A binder for this site on human myosin phosphatase Rho-interacting protein (MPRIP) faces a chemically mixed surface. Arginines and a lysine lie near acidic loops and scattered hydrophobic side chains, so a group that suits one residue may conflict with the next. Every structure and binding effect described here is computed, and none is measured.

The target sequence is: KPIYGGWLLLAPDGTDFDNPVHRSRKWQRRFFILYEHGLLRYALDEMPTTLPQGTINMNQCTDVVDGEGRTGQKFSLCILTPEKEHFIRAETKEIVSGWLEMLMVYPR

The binder, an antibody Fv, starts as: VH: EVQLVESGGGLVQPGRSLRLSCAASGFTFSSYAMHWVRQAPGKGLEWVSTISGEGLETYYADSVEGRFTISRDNAKNSLYLQMNSLRAEDTAVYYCAKDYPGDEGYFDSWGQGTLVTVSS VL: DIQMTQSPSSLSASVGDRVTITCRASQSIWSYLAWYQQKPGKAPKLLIYAASTLQSGVPSRFSGSGSGTDFTLTISSLQPEDVATYYCQQYEYMPLTFGQGTKVEIK

In silico complex, binder last:
């Protein structure tokens, strides 16, 4: 049922990178799990039974794009949904590239 | 049981260097950001530095940036703080602190502290 | 940087009294606030995170409330072992910052 997973950094909900004050907001480390039906869930640890901090419905995703221009951070992605933008980043290029490949199948 | 044991504190003259160590056990060390927090005698707590679990990202308080270097050796479950160009205002008890599993920025476990005195 | 201001700086109360400590942030930190207890000669101990969530093993007489800029730590019935200095700490913004502390004593 889970098809991909790993630790990523997530910008706090409501972060506006055009607002200079928000650029000092602390990114949150979350364990992400992508499920076969397009649910992307994140939680405080890697246990699947841990209560999630939040979810992203990838079936509603309109685009997954490079995030560096918006966030100022290397290895970042912007996941666009009708409800809001989600910003994630990885510690290495290899990690972010793997996530991009897994997530890019959803925008159509 | 999480244990954090600091060492390396002592008396040192201004302008000199000192290296602090923190031995960690009871958790998967490489999975967590680690922090140094200091407390001058009779004063409050001041965050000093943070290092990510793999050691790729480091952050410093303005008062120590350029003089202090945080590092870790995940094979030895050890955290370090290299303190160069020490000043009298660096006198404090230095605590090693463990972040929560999600690297939230609050400290769920603390060591006992090691005293650094910078004095002529 | 986010300044955290605690009030009062110190207080004395009797065993069984309700004790309230406040913490004010210089700008909104949402609910990203922790409270620590530090007994004389000891390292700090986490009491509360996310403004109101009690850390495992902490007695239920401790509680936290607030969001945005104004936060409160309450000890519903002060006990002798609660003699300590209490610190708030925000973790919404870098650098991480603490309040100046509130010393609690028994009359």
């Amino acid at each position: 049922k889970p098809i991909y997973g790993g630790w990523l950094l997530l910008a706090p909900d409501g972060t506006d990178f055009d607002n200079p004050v928000h650029r000092s907001r602390k990114w949150q480390r979350r364990f992400f799990i992508l499920y076969e039906h397009g649910l992307l869930r994140y939680a405080l640890d890697e246990m699947p039974t841990t209560l999630p901090q939040g979810t992203i419905n990838m079936n509603q995703c309109t685009d997954v794009v490079d995030g560096e221009g918006r966030t100022g951070q290397k290895f970042s992605l912007c996941i666009l949904t009708p409800e809001k933008e989600h910003f994630i980043r990885a510690e290495t290029k290899e990690i972010v590239s793997g996530w991009l490949e897994m997530l890019m199948v959803y925008p159509r | 049981e999480v244990q954090l044991v600091e060492s390396g504190g002592g008396l040192v003259q201004p302008g000199r260097s000192l290296r602090l160590s923190c031995a960690a056990s009871g958790f998967t060390f490489s999975s967590y950001a680690m922090h140094w927090v200091r407390q001058a005698p009779g004063k409050g707590l001041e965050w000093v530095s943070t290092i990510s679990g793999e050691g790729l990202e480091t952050y410093y308080a303005d008062s120590v940036e350029g003089r202090f270097t945080i590092s870790r050796d995940n094979a030895k479950n050890s955290l370090y703080l290299q303190m160069n160009s020490l000043r009298a205002e660096d006198t404090a008890v230095y605590y090693c602190a463990k972040d929560y599993p999600g690297d939230e920025g609050y400290f769920d476990s603390w060591g006992q502290g090691t005293l650094v005195t910078v004095s002529s | 940087d986010i300044q955290m201001t605690q009030s009062p700086s110190s207080l004395s109360a009797s065993v069984g009294d309700r004790v309230t400590i406040t913490c004010r942030a210089s700008q909104s930190i949402w609910s990203y606030l922790a409270w620590y207890q530090q007994k004389p000669g000891k390292a700090p101990k986490l009491l509360i995170y996310a403004a109101s969530t009690l850390q495992s093993g902490v007695p239920s007489r401790f509680s936290g409330s607030g969001s945005g800029t104004d936060f409160t730590l309450t000890i519903s019935s002060l006990q002798p072992e609660d003699v300590a200095t209490y610190y708030c700490q925000q973790y919404e913004y870098m650098p991480l910052t603490f309040g100046q502390g509130t010393k609690v004593e028994i009359k």

Numbering is sequential along each chain. Binder residues are marked heavy or light, and the parent sequence is the best design so far.

## Heavy E54->G

Heavy E54, in CDR-H2, sits near the like charge of target E91. Were it glycine, how would the mutant fare against the parent sequence?

It is predicted to be probably worse. No reliable pose emerges to explain this, but removing the charge is apparently not enough.

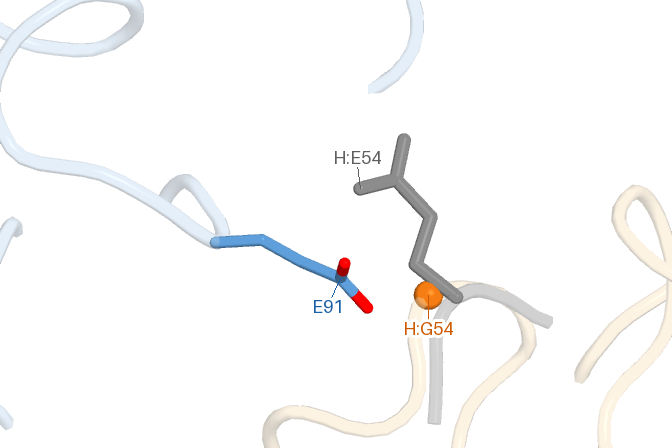
Heavy E54->G is shown with target E91, the old side chain gray, the new orange and the target blue. In every panel, a dashed line is a polar contact in that particular model; some don't hold up in repeat predictions, and the text doesn't count them.

## Heavy E104->D

Heavy E104, in CDR-H3, forms a salt bridge with target R30. Is aspartate here good or bad for binding?

Bad, the prediction says. The pose is uncertain, but aspartate is one methylene shorter and may struggle to reach the arginine.

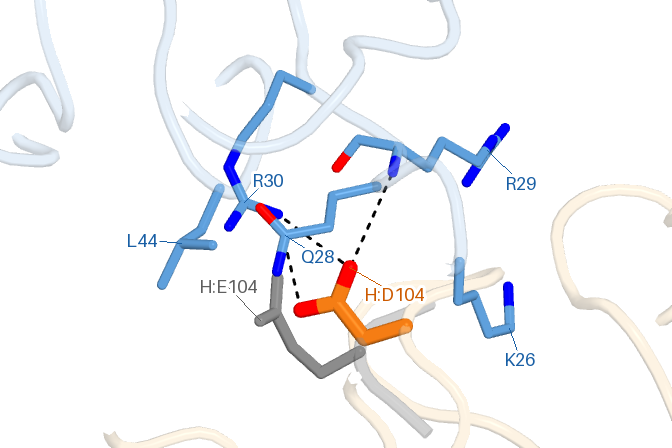
Heavy E104->D is shown with target K26, Q28, R29, R30 and L44.

## Heavy E54->R

Suppose someone claims that heavy E54->R, reversing the charge beside target E91, improves binding. Would you agree?

The prediction disagrees: it probably binds worse. With no dependable structure, it is unclear why the opposite charges fail to help.

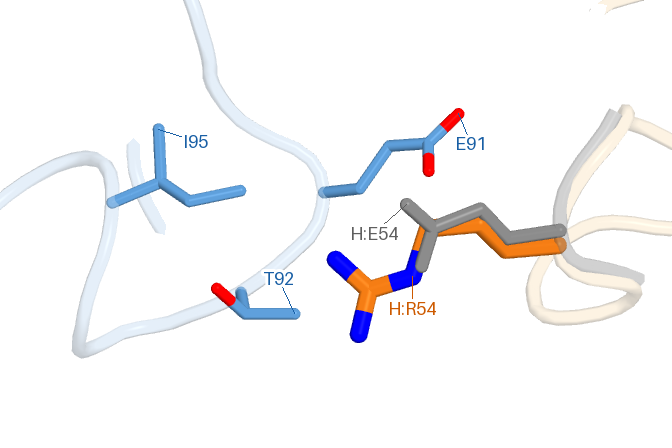
Heavy E54->R is shown with target E91, T92 and I95.

## Heavy E54->S

How would the binder fare with serine replacing heavy E54 next to the acidic target E91?

Likely better, and the substitution is carried forward. Serine hydrogen-bonds to target E91. Since glycine and arginine also remove the repulsion, the gain plausibly depends on this short, well-placed hydroxyl.

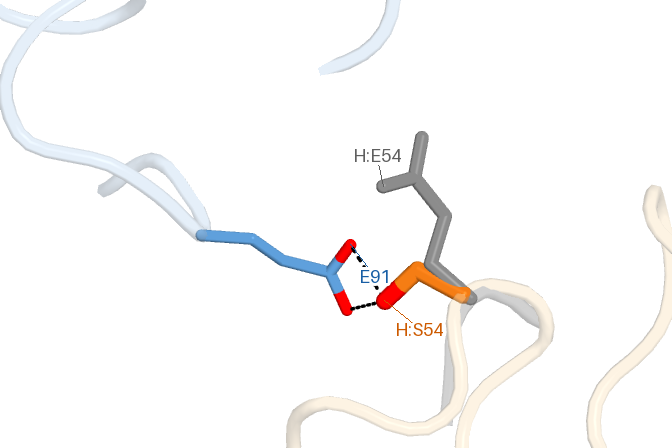
Heavy E54->S is shown with target E91.

## Light E92->Q

Light E92, in CDR-L3, makes a salt bridge with target R25 and a backbone-to-backbone hydrogen bond with target K26. Is glutamine good or bad here?

Neither, by prediction, so the parent sequence stays. Glutamine keeps the backbone bond, and both hydrogen-bonds to and rests against target R25. Heavy E104 gains contact with target Q28, and light W30 and Y93 with target H22, perhaps offsetting the lost charge.

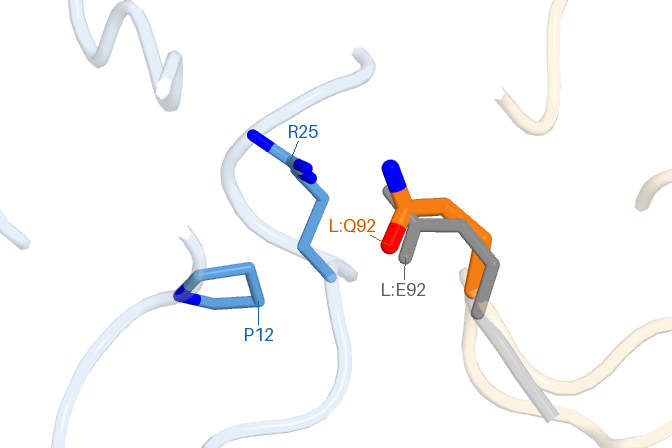
Light E92->Q is shown with target P12 and R25.

## Heavy S52->T

Heavy S52, in CDR-H2, hydrogen-bonds to target E91. Would you agree that threonine makes a better binder?

Predicted binding is about equal, and serine stays. Threonine preserves the bond, so its methyl seems to add little. Heavy S31 loses its backbone hydrogen bond to target R29.

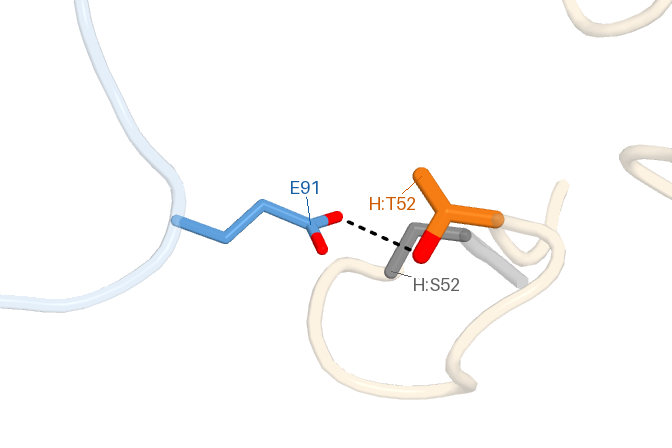
Heavy S52->T is shown with target E91.

## Light M94->Y

Light M94, in CDR-L3, lies against target K26 and bonds backbone to backbone with target S24. How would tyrosine compare?

Likely on par with the parent sequence, which is retained. Both contacts persist. Heavy E57, D103 and E104 gain contacts with target E91, R29 and K26 respectively, while heavy S31 loses its bond to target R29, with no apparent net benefit.

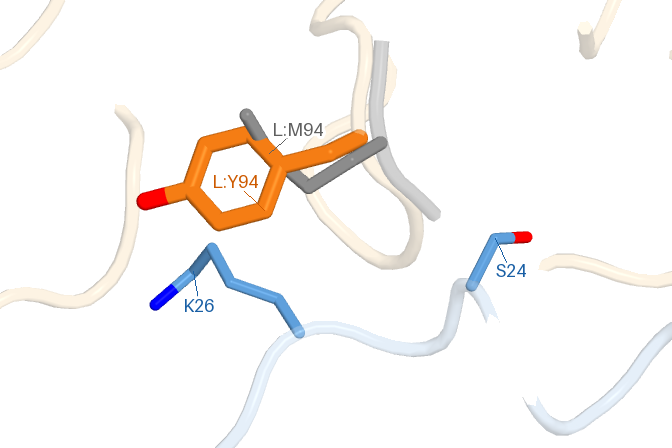
Light M94->Y is shown with target S24 and K26.

## Light M94->W

Is tryptophan good or bad in place of the same methionine, which touches target S24 and K26?

Good, according to the prediction, and it joins the parent sequence. It keeps both contacts, while heavy S31 again loses its bond. The broad indole may cover the lysine's hydrocarbon stem better than methionine or tyrosine, though the contacts alone do not explain the gain.

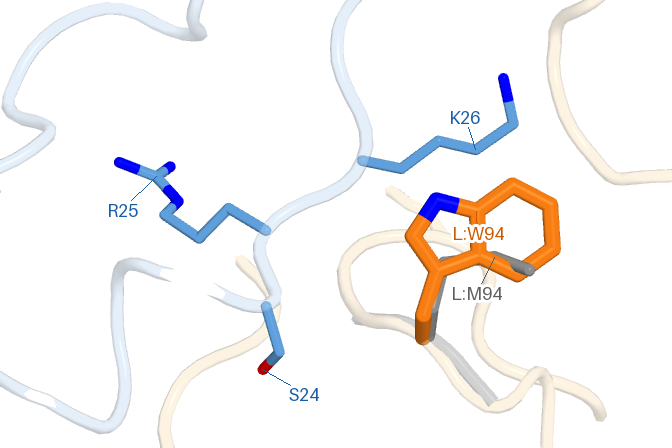
Light M94->W is shown with target S24, R25 and K26.

## Heavy E57->Y and heavy E104->Q

Heavy E57, in CDR-H2, forms a salt bridge with target R89 while touching the like-charged target E91. Heavy E104 pairs with target R30. Would you agree that heavy E57->Y with heavy E104->Q improves binding?

The mutant is predicted to bind far worse and has no trustworthy pose. Losing two salt bridges is a plausible cause, but the substitutions' shares cannot be separated.

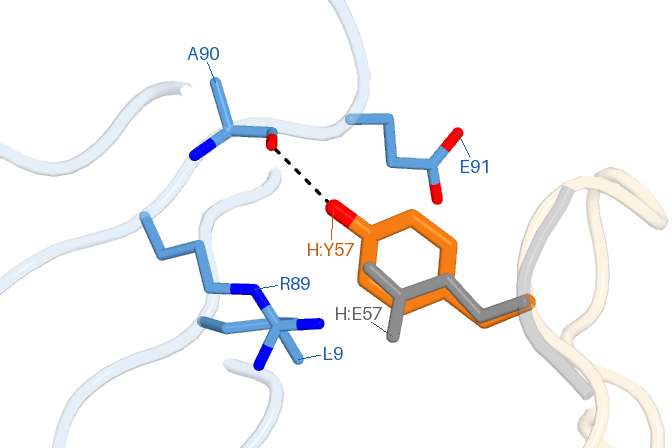
Heavy E57->Y is shown with target L9, R89, A90 and E91.

## Heavy G102->Y and light E92->D

Heavy G102, in CDR-H3, only grazes target R29, while light E92 holds target R25 and K26. How would a mutant with tyrosine and aspartate, respectively, fare?

Far better in the prediction, and both are carried forward. Heavy Y102 settles against target W7 and D45, and light D92 keeps the salt bridge and backbone bond. Heavy D103 gains a salt bridge with target R29, and light W30 meets target D13 and G14. The added packing may explain the gain, but neither substitution is tested alone.

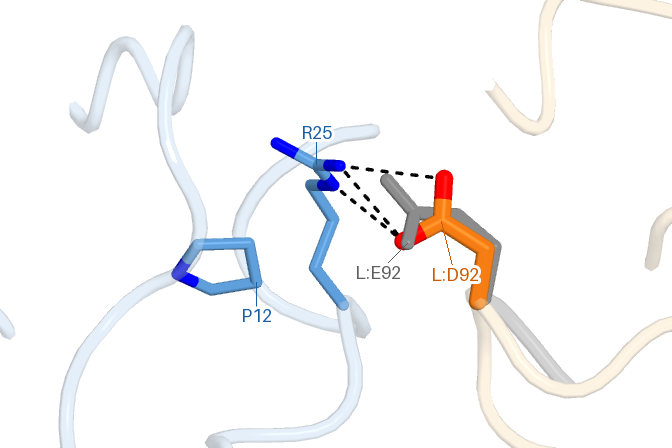
Light E92->D is shown with target P12 and R25.

## Light Y93->D

Light Y93, in CDR-L3, nestles against target V21, H22, S24 and R25. Is aspartate good or bad here?

Very bad for predicted binding. The pose is unresolved, but a small charged group presumably cannot replace a ring spanning so much surface.

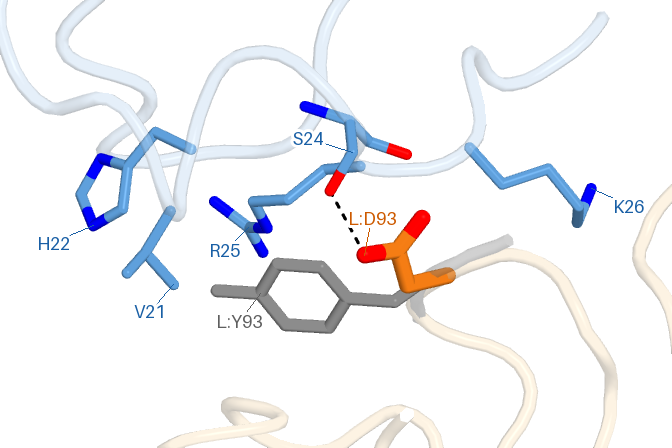
Light Y93->D is shown with target V21, H22, S24, R25 and K26.

## Heavy E57->K

Heavy E57 pairs with target R89 but lies near the acidic target E91. Would you agree that lysine suits this spot better?

The prediction disagrees: it binds far worse. Lysine touches target L9 and gives up the salt bridge, perhaps repelled by the arginine. Heavy D103 also loses its bridge to target R29, and light W30 trades target D13 and G14 for R25.

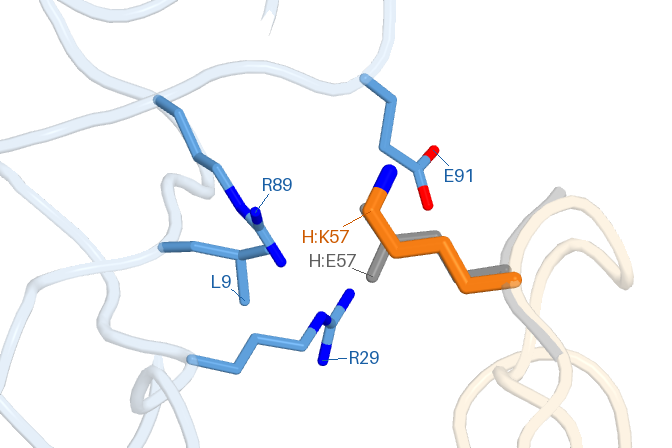
Heavy E57->K is shown with target L9, R29, R89 and E91.

## Heavy E57->S

How would the binder fare with serine replacing that glutamate beside target R89 and E91?

Likely worse than the parent sequence. Serine hydrogen-bonds to target E91, which apparently cannot repay the lost bridge to target R89. Heavy D103 again loses its bridge to target R29, and light W30 trades target D13 for R25.

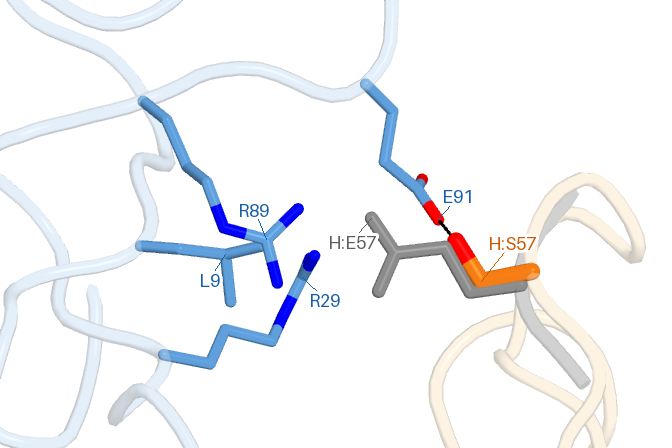
Heavy E57->S is shown with target L9, R29, R89 and E91.

## Heavy Y102->G and light W94->K

Heavy Y102 contacts target W7 and D45, and light W94 contacts target S24 and K26. Is changing them to glycine and lysine, respectively, good or bad?

Bad, with far worse predicted binding and no reliable pose. The mutant sheds two rings and may place a positive charge beside target K26, so either substitution could contribute.

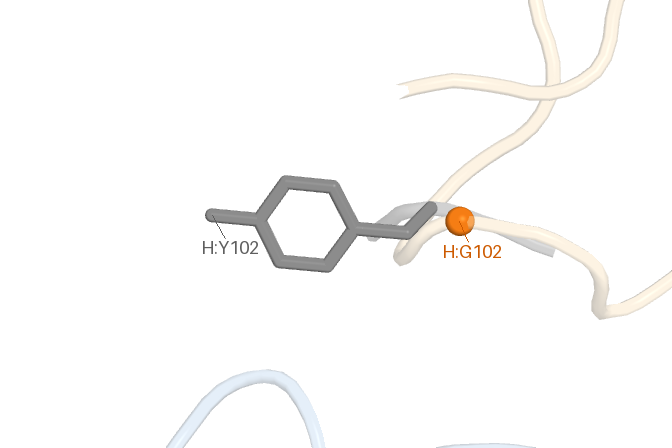
Heavy Y102->G is shown with the old binder laid onto the new pose and no target residue close enough to draw.

## What the target asks of a binder

The best design carries heavy E54->S, heavy G102->Y, light E92->D and light M94->W, and is predicted to bind far better than the start, with a confidently modelled interface.

Its sequence is: VH: EVQLVESGGGLVQPGRSLRLSCAASGFTFSSYAMHWVRQAPGKGLEWVSTISGSGLETYYADSVEGRFTISRDNAKNSLYLQMNSLRAEDTAVYYCAKDYPYDEGYFDSWGQGTLVTVSS VL: DIQMTQSPSSLSASVGDRVTITCRASQSIWSYLAWYQQKPGKAPKLLIYAASTLQSGVPSRFSGSGSGTDFTLTISSLQPEDVATYYCQQYDYWPLTFGQGTKVEIK

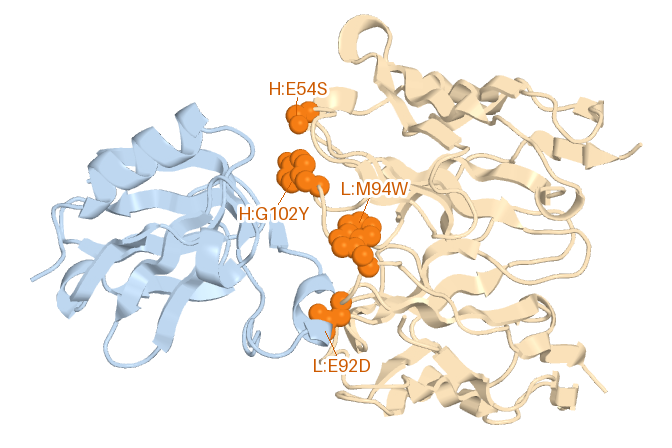
The final complex shows the target pale blue and the binder pale orange, with side chains that differ from the start as orange spheres.

The predictions favor glutamates at heavy 57 and 104, facing target R89 and R30, and small hydroxyl side chains at heavy 52 and 54, facing target E91. They favor tyrosine at light 93 and tryptophan at light 94, along the target stretch from V21 to K26. Heavy Y102 and light D92 are favored as a pair, although glutamine does about as well as glutamate at light 92.

They argue against shortening heavy E104, removing or reversing the charge of heavy E57, putting aspartate at light 93, or stripping the rings from heavy 102 and light 94 together. Glycine and arginine at heavy 54 are probably best avoided too.